Minibinder variants against a Rossellomorea marisflavi acetyltransferase

The target was an acetyltransferase from Rossellomorea marisflavi.

Target sequence: MTISILNEHDAEAYQELRLQALQTNPEAFGSTYEREAAFSLSFVQERLTPSEGKFTMGAWVDGDLVGMATFVRETSPKMAHKGNIFGMFVSPDMRGKAVGRSLLEELLQHIKGFDGLEQINLTVVSDNEAAKRLYTSLGFTVFGVEKHGLKFDGCYYDEDWMVLRL

Starting binder: SEEKFERAAEILEKEGDEPAEAYIAQLDAELGPASVAFLKALKEKIDEYRAAGDERSAATLERFLKLWIIHEIEANRHQ

Here is the predicted structure of the unmutated complex.
């Protein structure tokens, strides 16, 4: 298993895994398959291009992209001490093999070099106990619950807000 | 689309990133599903300016696209 920051040359592999995530767990993401399936390759390339405070970490097994997570630092001067993790997904075939843990450990190690960064936020569907156990094991703690954070297919999903203080 | 590109450039040049971020949120809400086509047109316009040698106009709209990419990521914060 190799973990690395994705770049524009990984756009096709990224888009394939991202669309799989939106199909497999549509209730876990705010975006939709239909919206993102319409993105051009060049837009996906721009989305992946690392910049100061933004990057996507990918996990590769046997040449296949099987896990991803995106870090984005807050851009407002009053909030630049904060960052967020978005788009966490591991292929169902690779679950139970510590891919998610390894991916997040590398992401967290990388951001240790970011001057002035003090905390990392994320959200997770409240009933996703496996993901919450993973985040808790990495030092994240719940600081709030957003009732009805997502509505999908006539159902409501509460979301936990979690923070890691660096 | 040309009117929106001109407005985007004016905001970035005269007001900066935070007002441009507000305009992006307004446009995304207004366009809804049509925002995908708008972003495609925006990329095409950037390429057009670059091909014509107008690097300043290309760079301004490229900055707007980069701000929109961050907006897109943040709007889909759930996982």
């Amino acid at each position: 298993m190799t973990i690395s920051i994705l770049n524009e040359h990984d756009a096709e592999a990224y888009q394939e895994l991202r669309l799989q995530a939106l199909q497999t767990n549509p209730e876990a993401f705010g975006s939709t398959y239909e919206r993102e399936a319409a993105f051009s390759l060049s837009f996906v390339q721009e989305r992946l291009t690392p910049s100061e405070g933004k990057f996507t970490m990918g996990a590769w097994v046997d040449g296949d992209l099987v896990g991803m997570a995106t870090f984005v630092r807050e851009t407002s001067p009053k909030m630049a001490h904060k960052g967020n993790i978005f788009g966490m997904f591991v292929s169902p075939d690779m679950r139970g093999k510590a891919v998610g843990r390894s991916l997040l450990e590398e992401l967290l190690q990388h951001i240790k070099g970011f001057d002035g960064l003090e905390q990392i936020n994320l959200t997770v569907v409240s009933d996703n106990e496996a993901a919450k156990r993973l985040y808790t094991s990495l030092g994240f703690t719940v600081f709030g619950v957003e009732k009805h954070g997502l509505k999908f297919d006539g159902c409501y999903y509460d979301e936990d807000w979690m923070v890691l203080r660096l | 689309s040309e009117e929106k590109f001109e407005r985007a450039a004016e905001i970035l040049e005269k007001e900066g990133d935070e007002p441009a971020e507000a305009y992006i949120a307004q446009l995304d809400a207004e366009l809804g599903p049509a925002s995908v086509a708008f972003l495609k047109a925006l990329k095409e316009k950037i390429d057009e300016y670059r091909a014509a040698g107008d690097e300043r106009s290309a760079a301004t709209l490229e900055r707007f696209l980069k701000l929109w990419i961050i907006h897109e990521i943040e709007a889909n914060r759930h996982q």

All structures and effects on binding were computed, not measured.

The first candidate carried H78R in binder helix 4. The starting design had no reliable placement on the target, so the contacts of His78 were unknown. The sequence containing H78R was predicted to bind about as tightly as the start. Its placement was also uncertain, and the start remained the running best.

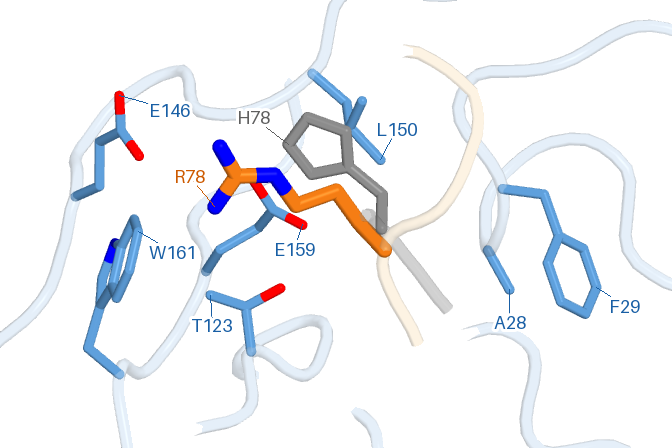
H78R, with the old side chain in gray, the new one in orange, and target residues including Glu159 and Trp161 in blue. Each close-up shows one of several predicted models, with close polar atoms joined by dashes; the discussion ignores those that don't recur across predictions.

Q79T replaced the binder's terminal Gln79, whose partners were likewise unknown. Our model estimated that it left binding about the same. Thr79 lay against target Ala28 and made a backbone hydrogen bond to target Tyr135, but it was not kept.

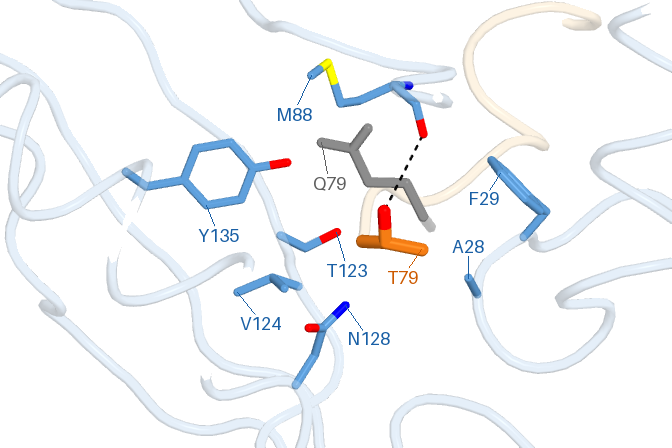
Q79T with target Ala28, Phe29 and Tyr135.

V36Y put an aromatic ring in helix 3, where Val36 had no assignable contacts. Predicted binding stayed level. The binder still did not settle on the target, and valine was retained.

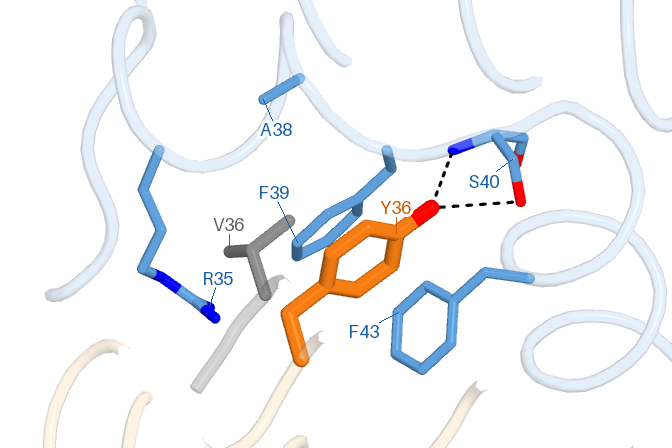
V36Y with target Ala38, Phe39 and Phe43.

E21L/V36A changed Glu21 in helix 2 and Val36 in helix 3, neither with known partners. This sequence bound with roughly unchanged tightness in the prediction. Ala36 rested against target Ala38 and Phe39, while Leu21 made no consistent contact. Neither was carried forward.

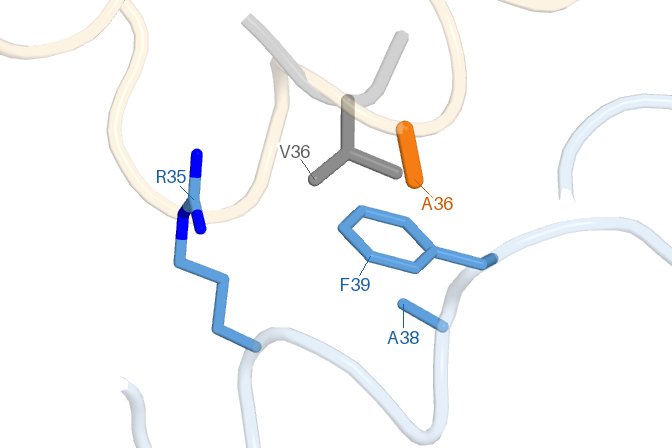
V36A with target Arg35, Ala38 and Phe39.

Q79N shortened the still unplaced Gln79 while preserving its amide. We estimated essentially no change in binding. No dependable pose emerged, and the start stayed the running best.

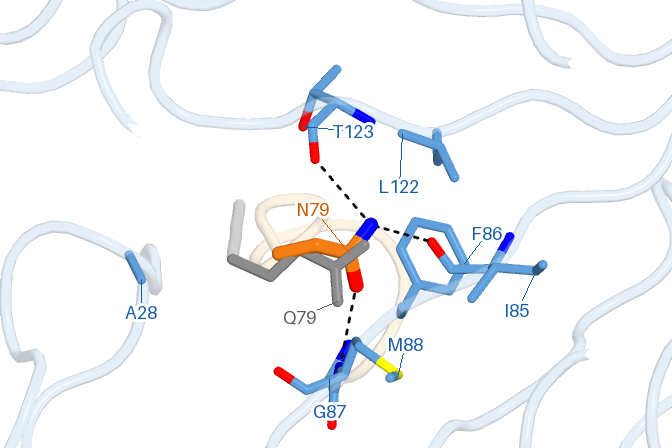
Q79N with target Ala28, Phe86 and Thr123.

L65R put a positive charge in helix 4 in place of Leu65, whose contacts were undefined. Predicted binding dropped, and leucine stayed. With neither version reliably placed, contacts could not explain the loss.

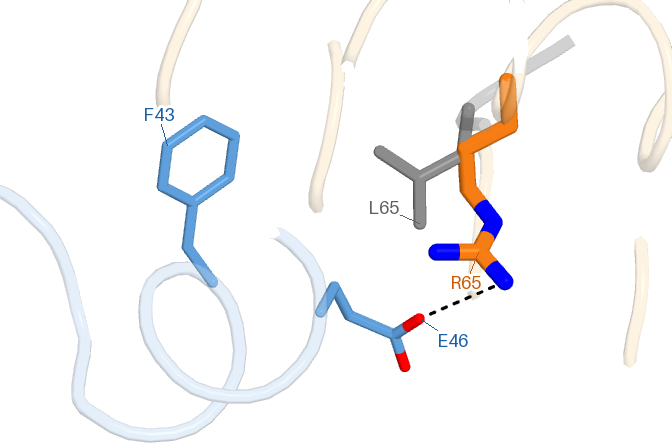
L65R with target Phe43 and Glu46.

I70W enlarged Ile70, another helix 4 residue without established partners. The sequence was predicted to bind more loosely and was set aside. The indole may have been too bulky, though there was no trustworthy pose to confirm this.

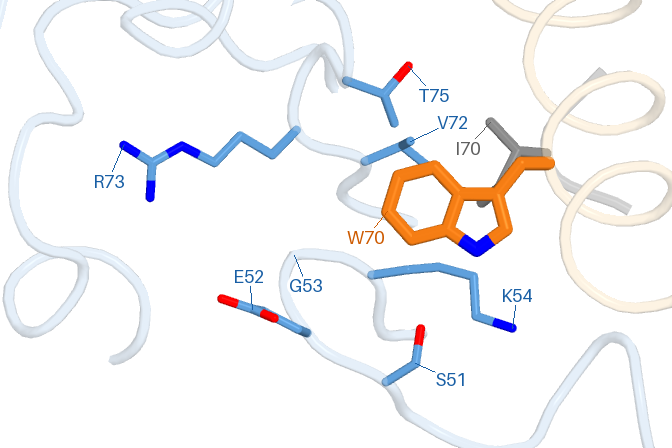
I70W with target Lys54 and Val72.

K43I exchanged Lys43 in helix 3, also without defined contacts, for a branched hydrophobic residue. Our model estimated that it boosted binding greatly. The binder now had a clear pose, with Ile43 against target Ser42 and Phe43. A compact nonpolar side chain probably suited the phenyl ring better than a flexible, charged lysine. This candidate became the running best.

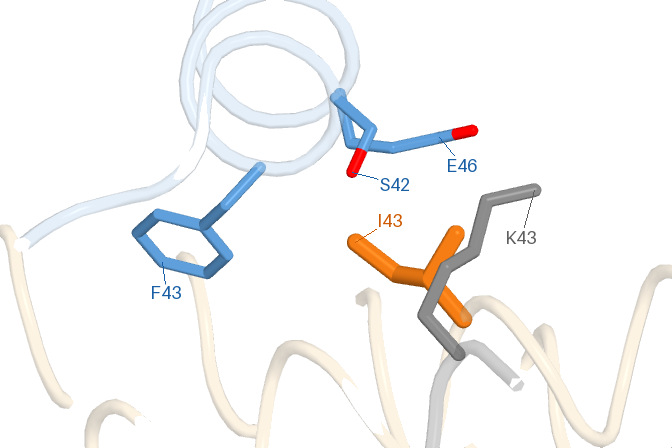
K43I with target Ser42, Phe43 and Glu46.

Q79Y was made on that background, where binder Gln79 touched target Phe29 and Phe86. Its backbone paired with those of target Ala28 and Val125, and it also hydrogen-bonded to the target backbone at Ile85, Gly87 and Met88. Given Q79Y, predicted binding fell. Tyr79 kept the Ala28 bond and contacted target Phe86, Gly87, Met88, Leu122 and Thr123. Elsewhere, binder Ile69 and His78 gained contact with target Lys54 and Phe29, respectively, while binder Glu72 left target Phe39. The new packing apparently did not repay the lost hydrogen bonds, and glutamine stayed.

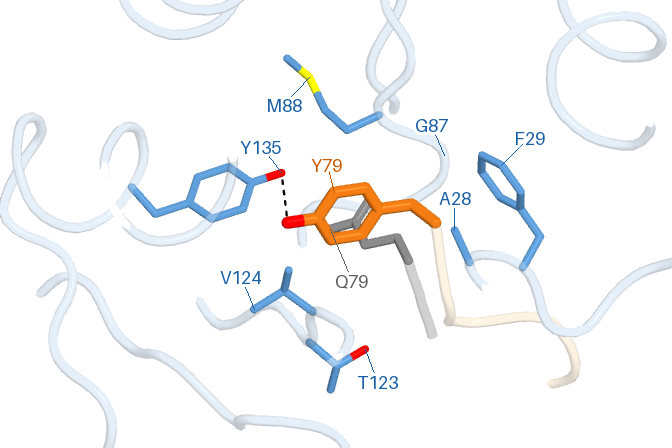
Q79Y with target Ala28, Gly87, Met88 and Thr123.

E62H replaced Glu62 in helix 4, which sat near the similarly charged target Glu46. The sequence containing E62H was predicted to bind more tightly. His62 hydrogen-bonded to Glu46, so the gain likely came from trading repulsion for a favorable polar contact. The running best now carried K43I/E62H.

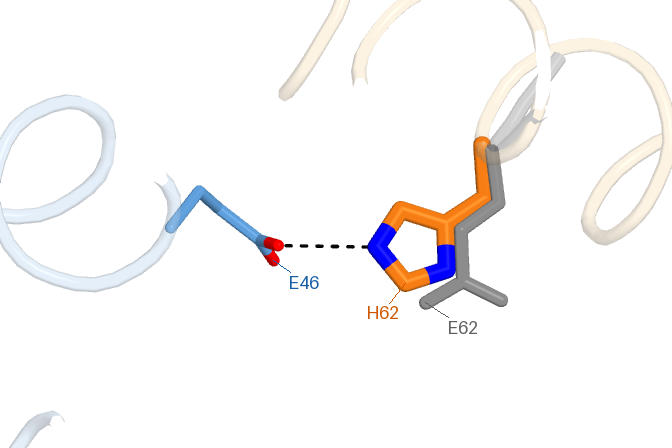
E62H with target Glu46.

E72D/N76D altered neighboring turns of helix 4. Binder Glu72 had formed a salt bridge with target Arg35, touched target Phe39 and lain near the negative target Glu36. Binder Asn76 had leaned on target Ser31 and hydrogen-bonded to its backbone. Our model estimated that the pair improved binding.

Asp72 bridged to both Arg35 and Arg47 of the target. Asp76 kept the Ser31 hydrogen bond, touched target Phe29 and formed a salt bridge with target Arg18. Both aspartates were near Glu36, and binder Asp28, Arg77 and His78 lost polar links to target Arg35, Thr123 and Glu159, respectively. Better pairing with the arginine cluster plausibly outweighed these costs, although neither substitution could be credited alone. Both joined the running best.

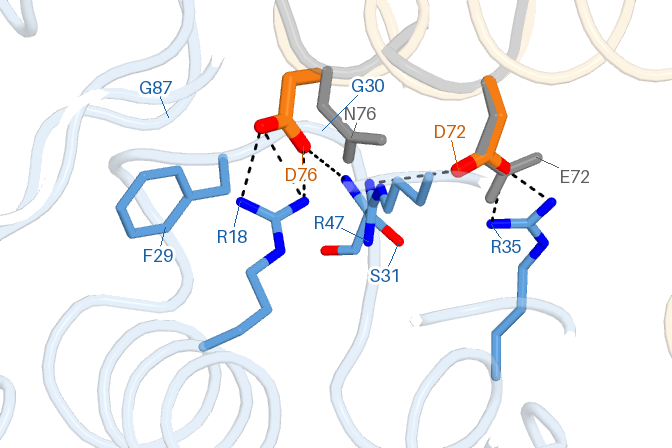
E72D/N76D with target Arg18, Ser31, Arg35 and Arg47.

E74F removed an acid from helix 4, where binder Glu74 touched target Phe86 and lay near the target's own Glu74. Computed binding held level. Phe74 contacted target Val72, Glu74 and Phe86, binder His78 regained target Glu159, and binder Lys40 lost target Ser40. Relieving this repulsion seemed to bring little net benefit, and the substitution was not kept.

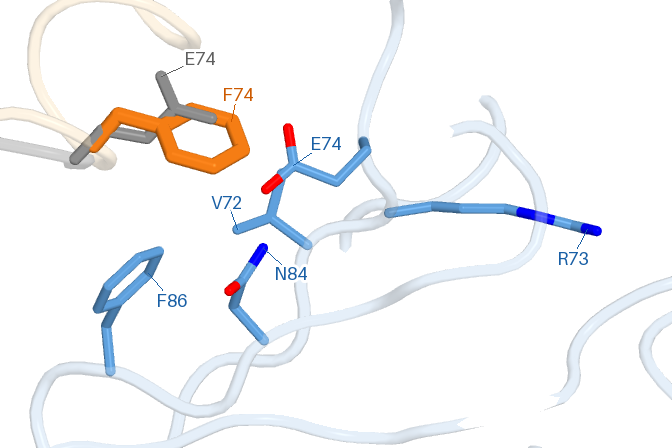
E74F with target Val72, Glu74 and Phe86.

R77G removed the side chain of Arg77 in helix 4, which hydrogen-bonded to target Asn84 and lay against target Asn84, Phe86 and Trp161. The sequence was predicted to bind with much the same tightness. Gly77 made a backbone hydrogen bond to target Thr123, and binder Gln79 reached target Phe86 and the Met88 backbone, while binder Lys40 again left target Ser40. The rearranged tail may have compensated for the missing side chain. The running best kept arginine.

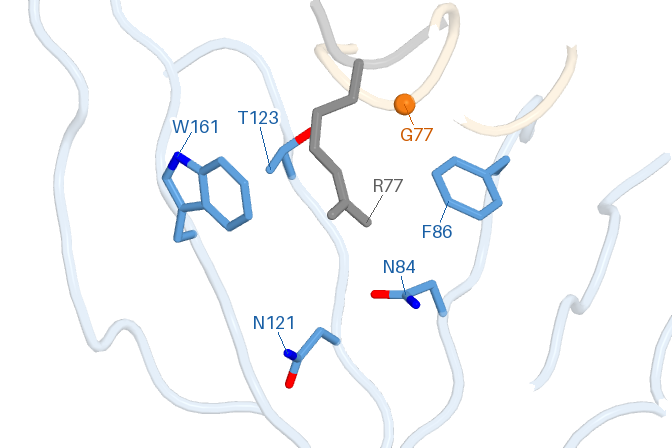
R77G with target Asn84, Phe86, Thr123 and Trp161.

I73R/Q79V changed Ile73 in helix 4, which nestled against target Lys54, Thr70 and Phe86, and Gln79, which by now only grazed target Gly30 and Leu150. We estimated that the pair sharply diminished binding, and it was dropped. Arg73 hydrogen-bonded to target Tyr14 and Thr70 but brought positive charge close to target Arg18 and Arg47. Val79 touched target Phe86, Met88, Val124 and Tyr135 and paired with the Thr123 backbone. Binder Asp76 lost target Phe29, and binder Arg77 lost its hydrogen bond to target Asn84. Repulsion among the arginines was a plausible cause, but the substitutions were not tested separately.

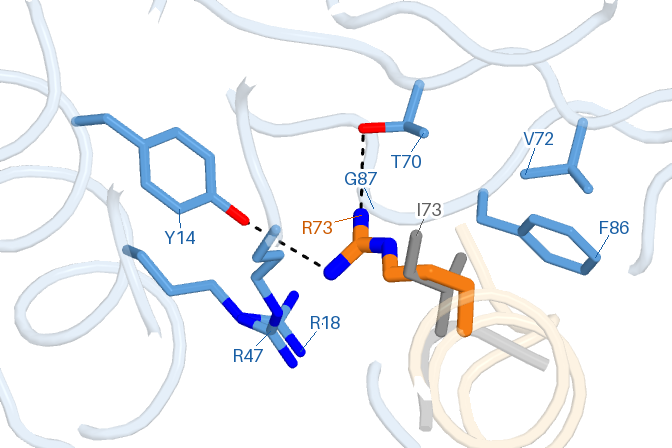
I73R with target Tyr14, Arg18, Arg47 and Thr70.

D76F replaced binder Asp76, which engaged target Arg18, Phe29 and the Ser31 backbone. Given D76F, modelled binding dropped. Phe76 lay against target Gly30, Ser31 and Arg35. Binder Arg77 traded its hydrogen bond to target Asn84 for a salt bridge with target Glu146, and binder His78 reached target Phe29 and Glu159. These contacts probably could not replace the carboxylate's salt bridge and hydrogen bond, and aspartate stayed.

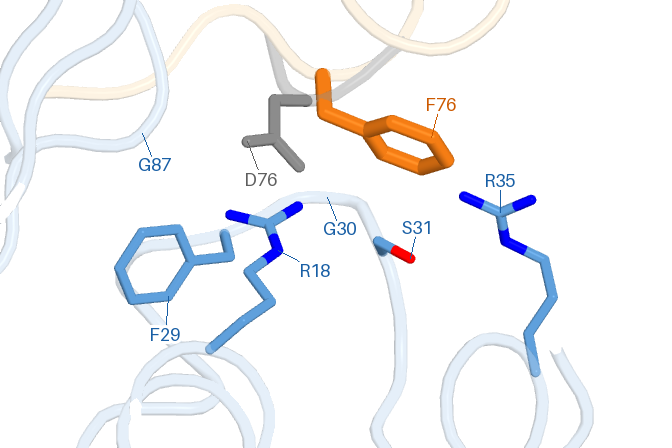
D76F with target Arg18, Gly30, Ser31 and Arg35.

I43M/Q79F changed binder Ile43, seated on target Ser42 and Phe43, together with the loosely engaged Gln79. This sequence was predicted to bind more weakly and was not kept. Met43 had the same partners as isoleucine, Phe79 met target Phe29 and Phe89, and binder Lys40 lost target Ser40. Methionine's flexibility or the bulky terminal ring could have been responsible, and the contacts did not distinguish between them.

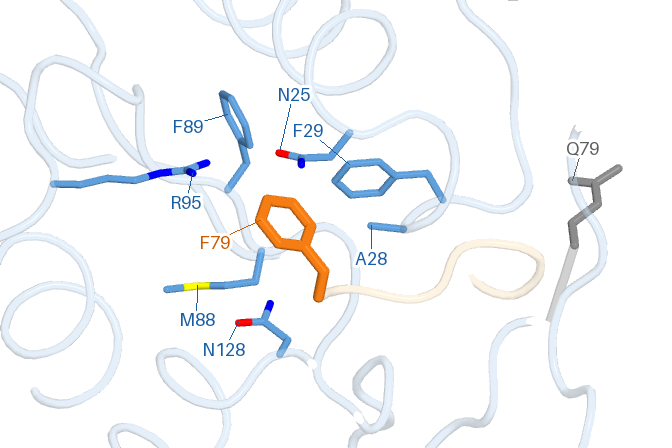
Q79F, with the old binder laid onto the new pose, and target Phe29, Met88 and Phe89.

The best design overall carried K43I/E62H/E72D/N76D. It had a confidently modelled interface and was predicted to bind far better than the start.

Final binder: SEEKFERAAEILEKEGDEPAEAYIAQLDAELGPASVAFLKALIEKIDEYRAAGDERSAATLHRFLKLWIIHDIEADRHQ

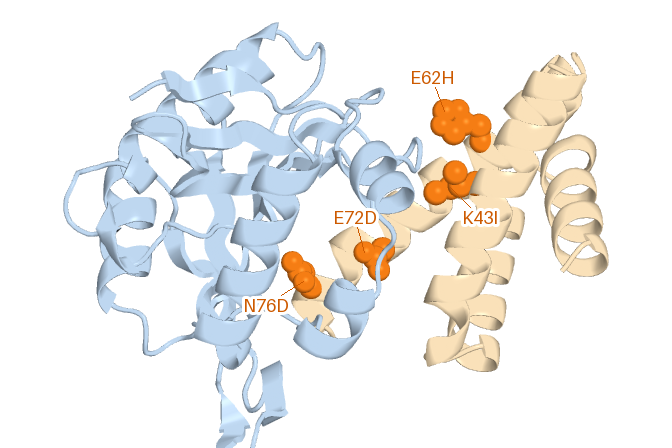
The whole final complex, with the target in pale blue, the binder in pale orange and side chains that differ from the start as orange spheres.

Taken together, the predictions favored aliphatic side chains around target Phe43, supplied by binder Leu39, Ile43, Leu65 and Ile69. Isoleucine in place of lysine at position 43 gave the largest gain. Beside this patch, they favored a hydrogen-bonding histidine over an acid at binder position 62, facing target Glu46. They also favored aspartates at binder positions 72 and 76, as a pair, against target Arg18, Arg35 and Arg47. Binder Ile70 and Ile73 added nonpolar contact across target Lys54, Thr70, Val72 and Phe86.

Binder positions 74 and 77 tolerated the substitutions tried without improving. The predictions argued against phenylalanine at 76 and tyrosine at 79 and, on the poorly placed starting design, against arginine at 65 and tryptophan at 70. Positive charge at binder position 73, beside the target's arginines, also looked best avoided, although that evidence came from a paired substitution.